Interviewer: Which surface of the target does the binder cover?

Designer: The target is a SnoaL-like domain-containing protein, and the binder, a 65-residue minibinder, lays two helices across its beta strands and adjoining loops. Every structure and outcome here is a model's prediction, untested by experiment.

Interviewer: The target sequence is: MGTATGSAFDTETLRRGVEGRTPETLLSLYADDAQMRVVDHNSRPSHPTVLRGRDRIAEMLDDVYSRDMTHHLEDCVVQGDRAAFSESCTYADGVRVLSESMITLRDGKIVEQTMIQAWDE

The starting binder is: SSEVEATREALAAAREMLRFWERAAREHPEKESYKNNVEAFKEFEEHFEEELEEAEEEEARERAS

Here is the predicted structure of the unmutated complex.
Amino acid sequence: MGTATGSAFDTETLRRGVEGRTPETLLSLYADDAQMRVVDHNSRPSHPTVLRGRDRIAEMLDDVYSRDMTHHLEDCVVQGDRAAFSESCTYADGVRVLSESMITLRDGKIVEQTMIQAWDE
Amino acid sequence: SSEVEATREALAAAREMLRFWERAAREHPEKESYKNNVEAFKEFEEHFEEELEEAEEEEARERAS
């Protein structure tokens, strides 16, 4: 049985994928034509990474969730076809990352996501 | 320039996210973490405003040279 479809965003699948470090679970939340833009707060915002399509997003998720760090879903708020969520990550050496995402939904799947990241030095 | 445009897009995204979290915090005042997100996005907004100003100044220098 797949994740919820239609009007509701499946926040339980989001938490499972983030905190269980399972990129395939997270990928199930994305539409085939999804687009993600990643802006790193600690570097120049004029050079964002743009990932077009599920395959490119899958590559990024595989890279991120293969790293030796822990992930926690701090907050997720859904308002209609928009949602926002916060994820905190801690590398084994103690470096922390805060990731803040805004998403746009179509039939309960992510079609656009903007992620802003900040690194704790 | 593409640098100025990308920075404008980042600033617009931060402002949209700030408004979203401000609304969420008003609707759920018991959620302290929502207020922390509001503060985080105020800092992002300030940072991107500074970056945009710098990018615009760099563009102006390049046109003048």
């Amino acid at each position: 049985m797949g994740t919820a479809t239609g009007s509701a965003f499946d926040t339980e699948t989001l938490r499972r994928g983030v905190e269980g470090r399972t990129p395939e679970t997270l990928l199930s939340l994305y539409a085939d034509d999804a687009q993600m833009r990643v802006v790193d707060h600690n570097s120049r915002p004029s050079h964002p990474t743009v990932l077009r399509g599920r395959d490119r997003i899958a590559e990024m998720l595989d890279d991120v969730y293969s790293r030796d760090m822990t992930h926690h879903l701090e907050d997720c708020v859904v308002q209609g076809d928009r949602a926002a969520f916060s994820e905190s990550c801690t590398y084994a050496d103690g470096v922390r990352v805060l990731s803040e995402s805004m998403i746009t939904l179509r039939d309960g799947k992510i079609v656009e996501q903007t992620m802003i990241q900040a690194w704790d030095e | 320039s593409s640098e100025v445009e990308a920075t404008r897009e980042a600033l617009a995204a931060a402002r949209e996210m700030l408004r979203f979290w401000e609304r969420a915090a008003r609707e759920h005042p018991e959620k302290e973490s929502y207020k922390n997100n509001v503060e985080a996005f105020k800092e992002f907004e300030e940072h991107f405003e500074e970056e945009l100003e710098e990018a615009e100044e760099e563009e102006a220098r390049e046109r003048a040279s």

Each mutant is compared with the template it comes from, the best design so far. What does Ala24Val do in the binder's first helix?

Designer: It outperforms the start in silico and becomes the template. Alanine only grazes the target's Val77 and Gln79, whereas valine rests against Val77. That hydrophobic contact probably outweighs the one lost between binder Trp21 and target Asp75.

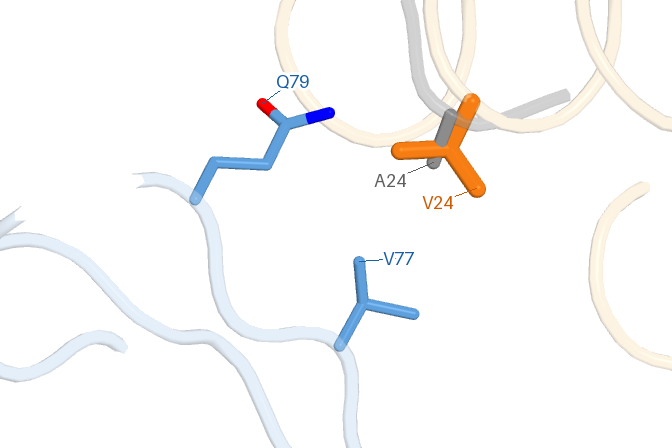
Ala24Val, with the old side chain in gray, the new in orange, and target Val77 and Gln79 in blue. Here and below, any dashes link polar atoms that lie close in one sampled model; only those that persist from model to model count as bonds in the text.

Interviewer: And Phe20Pro, a turn earlier?

Designer: It is expected to be a weaker binder. Phenylalanine spans target Val77, Gln79, Ala84 and Met102; proline reaches only Val77 and Gln79. The binder shifts, and its Asn37 loses a hydrogen bond to target Ser86. Proline may also strain the helix, since it lacks a backbone amide hydrogen.

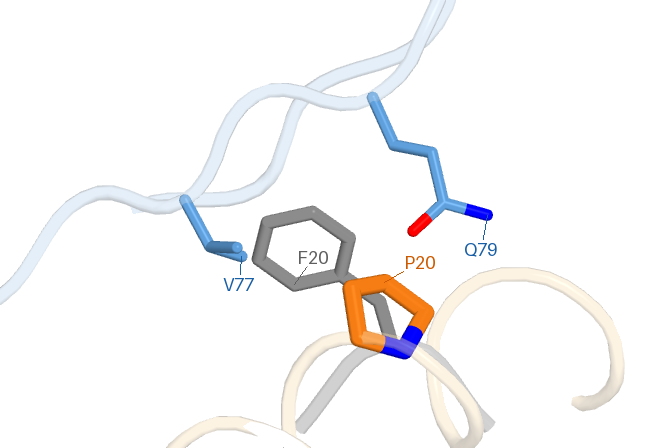
Phe20Pro by target Val77 and Gln79, with the old binder laid onto the new pose.

Interviewer: What about Phe41Tyr, in the second helix?

Designer: That mutant ranks worse. Either ring lies against target Glu100, so the contacts don't explain why adding a hydroxyl hurts.

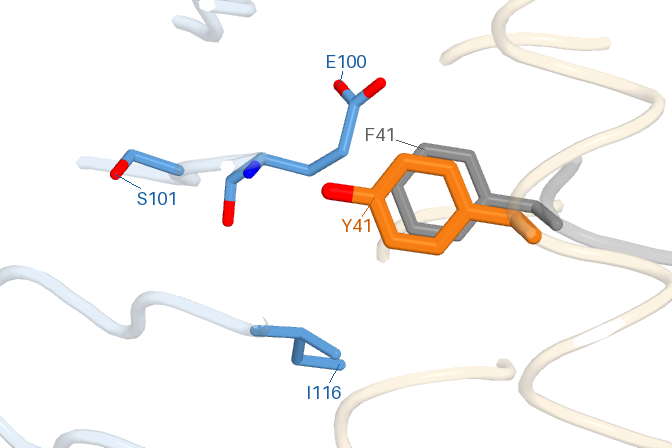
Phe41Tyr with target Glu100, Ser101 and Ile116.

Interviewer: How does Phe44His fare, further along that helix?

Designer: It is predicted to destabilize the complex. Phenylalanine touches target His41, Ile116 and Ala118. Histidine stays against His41 and hydrogen-bonds to it but leaves the others, and binder Glu9 loses its salt bridge with target Arg37. The new polar bond seems a poor trade for hydrophobic coverage.

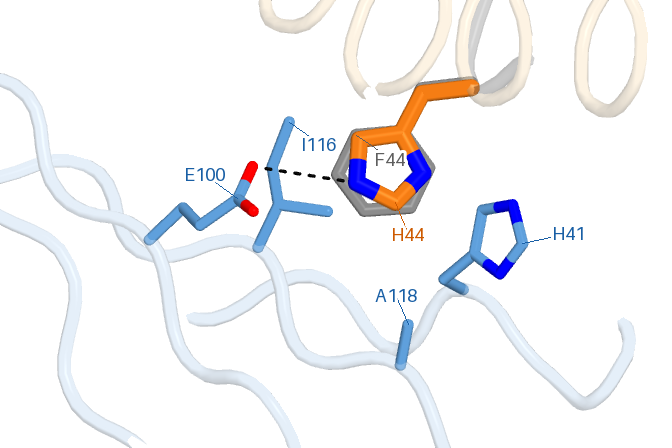
Phe44His with target His41, Glu100, Ile116 and Ala118.

Interviewer: Suppose Tyr34Lys and His47Asn come together, both in the second helix.

Designer: The pair is far less likely to bind, by the model. In the template, Tyr34 covers target Asp75 and Val77, while binder His47 touches target His41 and hydrogen-bonds to its backbone. The mutant cannot be placed reliably, so its contacts are unknown and neither substitution can be blamed alone.

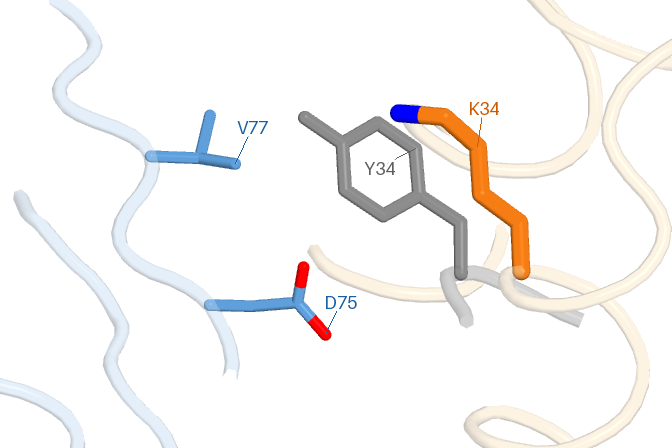
Tyr34Lys by target Asp75 and Val77, with the mutant laid onto the template's pose.

Interviewer: What happens with Phe44Tyr?

Designer: It underperforms in silico. Tyrosine keeps target Ala118 but loses His41 and Ile116, and binder Asn37 no longer bonds to target Ser86. Like histidine, it is more polar than phenylalanine and gives up Ile116, which suggests this spot prefers a nonpolar ring.

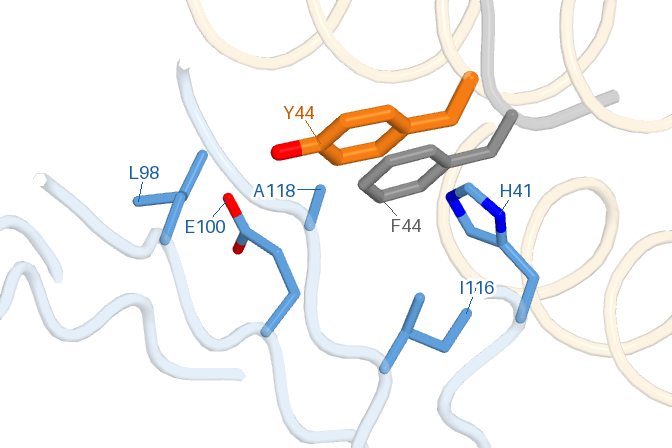
Phe44Tyr among target His41, Leu98, Glu100, Ile116 and Ala118.

Interviewer: And the same substitution in the first helix, Phe20Tyr?

Designer: This one ranks far worse. The model finds no dependable arrangement for the complex, so there are no new contacts to read. Perhaps the site formed by target Val77, Gln79, Ala84 and Met102 offers the hydroxyl neither room nor a suitable partner.

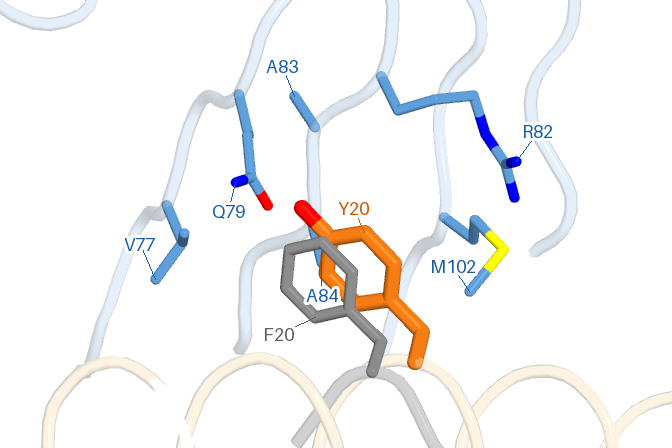
Phe20Tyr with target Val77, Gln79, Ala84 and Met102.

Interviewer: What does Ala10Thr do, earlier in that helix?

Designer: It is predicted to stabilize the complex, and it joins Val24 in the template. Alanine merely brushes target Val39; threonine sits against the target's loop residue Pro45 and hydrogen-bonds to its backbone. Binder Glu3 also gains a hydrogen bond to target His47. Securing this loop plausibly offsets the losses: binder Phe44 and His47 give up their respective contact and bond with target His41, and binder Asn37 its bond to target Ser86.

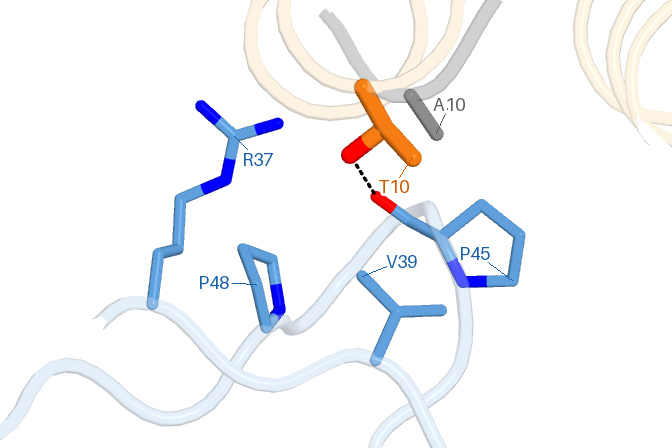
Ala10Thr beside target Arg37, Val39, Pro45 and Pro48.

Interviewer: How about Glu27Asn, near the end of the first helix?

Designer: It ranks about level with the template, which stays. Glutamate hydrogen-bonds to target Gln79, while the shorter asparagine makes no lasting contact. That bond appears to contribute little.

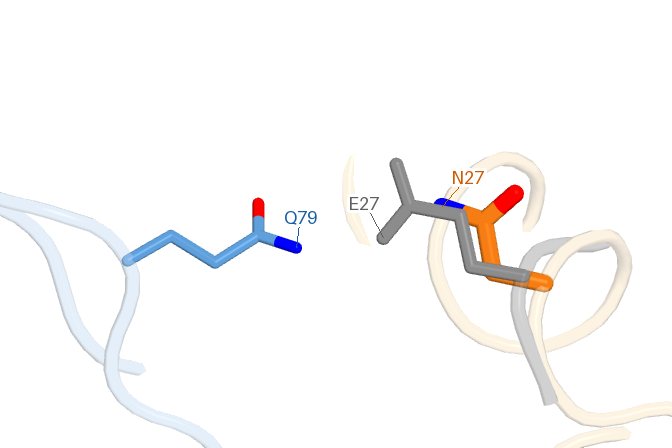
Glu27Asn and target Gln79.

Interviewer: What if Phe20Val is combined with Arg23Gly in that helix?

Designer: The model expects a weaker binder. Valine retains target Val77 and Gln79 but falls short of Ala84 and Met102, and glycine drops arginine's hydrogen bond to Gln79. Binder Tyr34 also leaves target Val77. Losing the ring could be responsible, as could glycine's tendency to loosen helices.

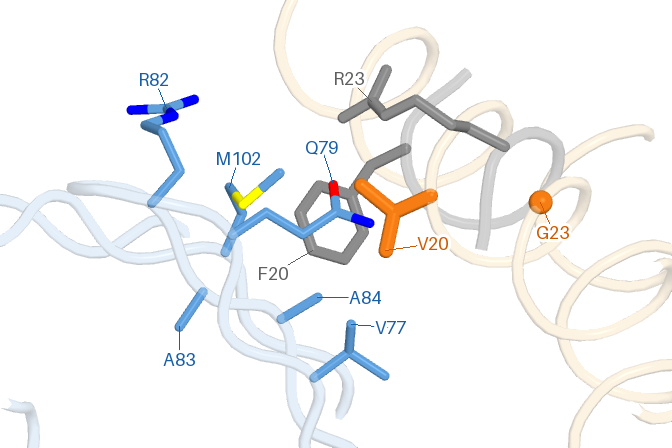
Phe20Val and Arg23Gly with target Val77, Gln79, Ala84 and Met102.

Interviewer: And Phe20Met with Asn37Arg, one in each helix?

Designer: Together they underperform in silico. Methionine keeps target Gln79, Ala84 and Met102 but misses Val77. Arginine replaces a hydrogen bond to target Asp75 with salt bridges to Asp75 and Glu100, and leans on Ser86. Extra salt bridges thus don't guarantee a gain, though the two substitutions' effects can't be separated.

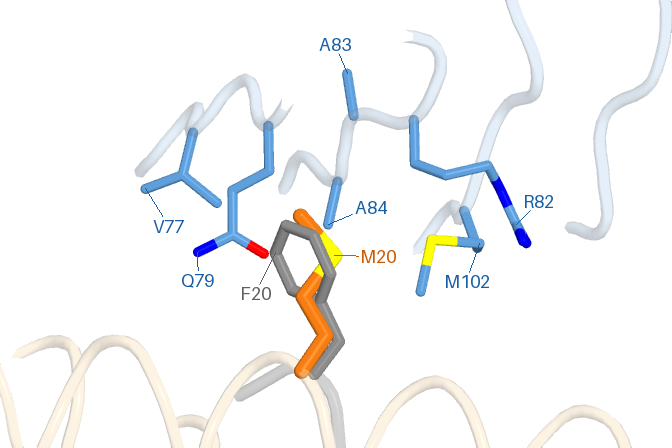
Phe20Met with target Val77, Gln79, Ala84 and Met102.

Interviewer: What comes of Met17Phe, midway along the first helix?

Designer: By the model, it is less likely to bind. Methionine lies across target Glu100, Ser101, Met102 and Ile116. Phenylalanine exchanges Ile116 for Thr114, although binder Asn37 regains its bond to target Ser86. A flexible chain probably follows this surface better than a rigid ring.

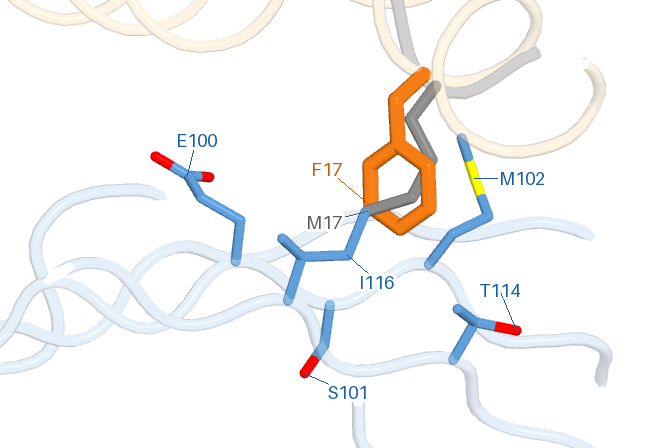
Met17Phe with target Glu100, Ser101, Met102, Thr114 and Ile116.

Interviewer: And Met17Trp?

Designer: It is expected to be a much weaker binder. Tryptophan keeps target Met102 but abandons Glu100, Ser101 and Ile116 for Arg82, Ala83 and Ala84. Binder Phe20 loses target Met102, and binder Thr10 loses its bond to target Pro45. The bulky ring seems to intrude on Phe20's site and unsettle the helix's other contacts.

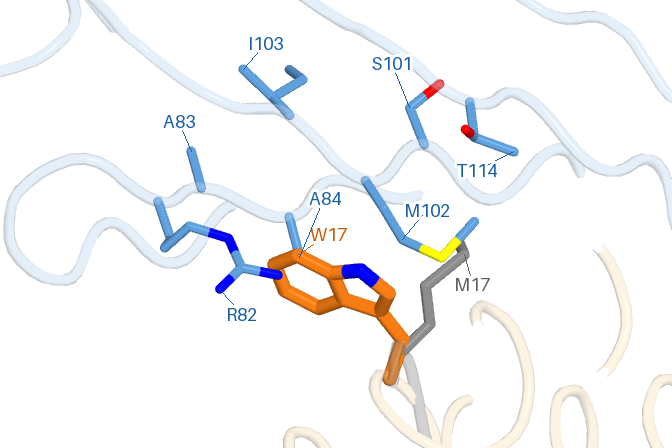
Met17Trp with target Arg82, Ala83, Ala84 and Met102.

Interviewer: How does Arg23Tyr compare?

Designer: Predicted binding is essentially unchanged, so arginine stays. Tyrosine rests against target Gln79 instead of hydrogen-bonding to it. Binder Glu27 also loses its bond there, while binder Phe44 picks up target Gln117.

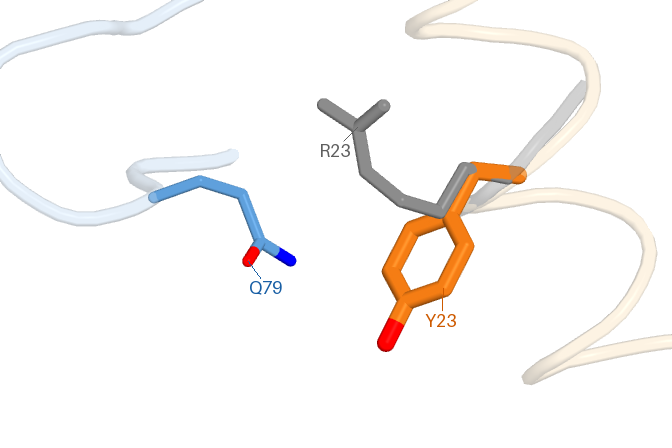
Arg23Tyr beside target Gln79.

Interviewer: What about Arg23Lys?

Designer: It performs about the same in silico and isn't kept. Lysine preserves the positive charge but only skims target Gln79, again suggesting that arginine's hydrogen bond is dispensable.

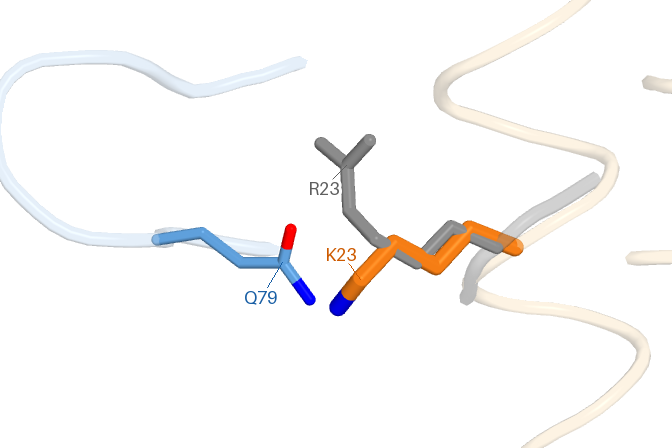
Arg23Lys beside target Gln79.

Interviewer: What do Glu9Trp and Phe20Ile do together in the first helix?

Designer: They are predicted to destabilize the complex greatly. Tryptophan lies against target Arg37 and Thr114, where glutamate hardly reaches Arg37. Isoleucine, however, loses target Met102 and only grazes Val77, Gln79 and Ala84. Given the other mutants at position 20, removing phenylalanine is the likelier cause, but tryptophan isn't examined alone.

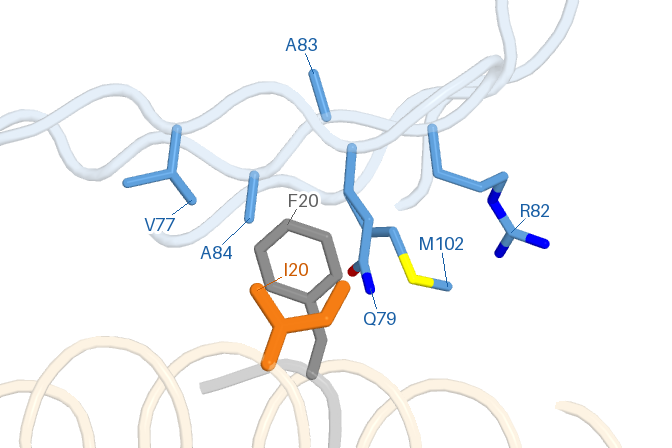
Phe20Ile with target Val77, Gln79, Ala84 and Met102.

Interviewer: And Phe41Leu with His47Met, in the second helix?

Designer: This mutant is more likely to bind, by the model, and becomes the template. Leucine keeps phenylalanine's contact with target Glu100. Binder His47 has no persistent partner in the preceding template, whereas methionine reaches target Trp119, and sulfur often pairs well with an aromatic ring. Binder Asn37 also gains target Ser86 and Glu100, and binder Phe44 gains target Gln117. Either substitution, or both, could supply the benefit.

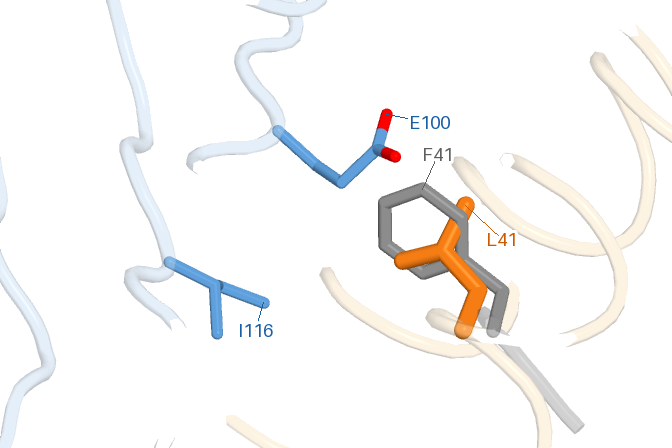
Phe41Leu with target Glu100 and Ile116.

Interviewer: What does Arg23Asn do on that template?

Designer: It ranks about the same, and arginine remains. The hydrogen bond to target Gln79 disappears, with asparagine finding no regular partner, while binder Thr10 gains contact with target Pro48. Position 23 looks tolerant.

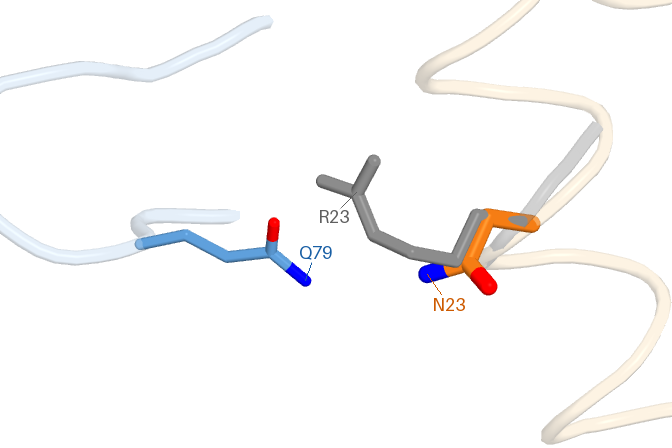
Arg23Asn and target Gln79.

Interviewer: Which design comes out best overall?

Designer: The one carrying Ala10Thr, Ala24Val, Phe41Leu and His47Met. It ranks far better than the start, and its interface is predicted with confidence.

Its sequence is: SSEVEATRETLAAAREMLRFWERVAREHPEKESYKNNVEALKEFEEMFEEELEEAEEEEARERAS

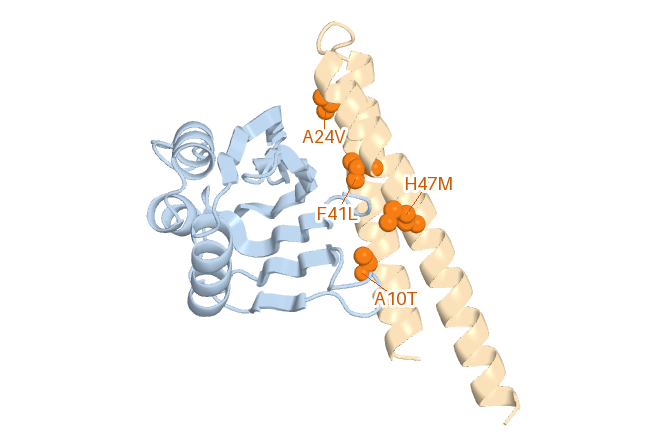
The whole final complex, with the target pale blue, the binder pale orange, and side chains that differ from the start as orange spheres.

Interviewer: So what does this target want from a binder?

Designer: The predictions favor closely fitted nonpolar side chains over the strands. Binder Phe20 covers target Val77, Gln79, Ala84 and Met102, flexible Met17 stretches from target Glu100 to Ile116, and Phe44 covers target Ile116 and Ala118. Valine at binder position 24 adds to the cover on target Val77. Binder Trp21, Tyr34 and Phe48 also line the interface, though none is varied alone.

At the loops, the model favors threonine at binder position 10, bonding to the backbone of target Pro45. It also favors methionine at 47, against target Trp119, when paired with leucine at 41. Hydrogen bonds from positions 23 and 27 to target Gln79 appear optional. The predictions argue against replacing Phe20, putting aromatic rings at 17, or making the rings at 41 and 44 more polar.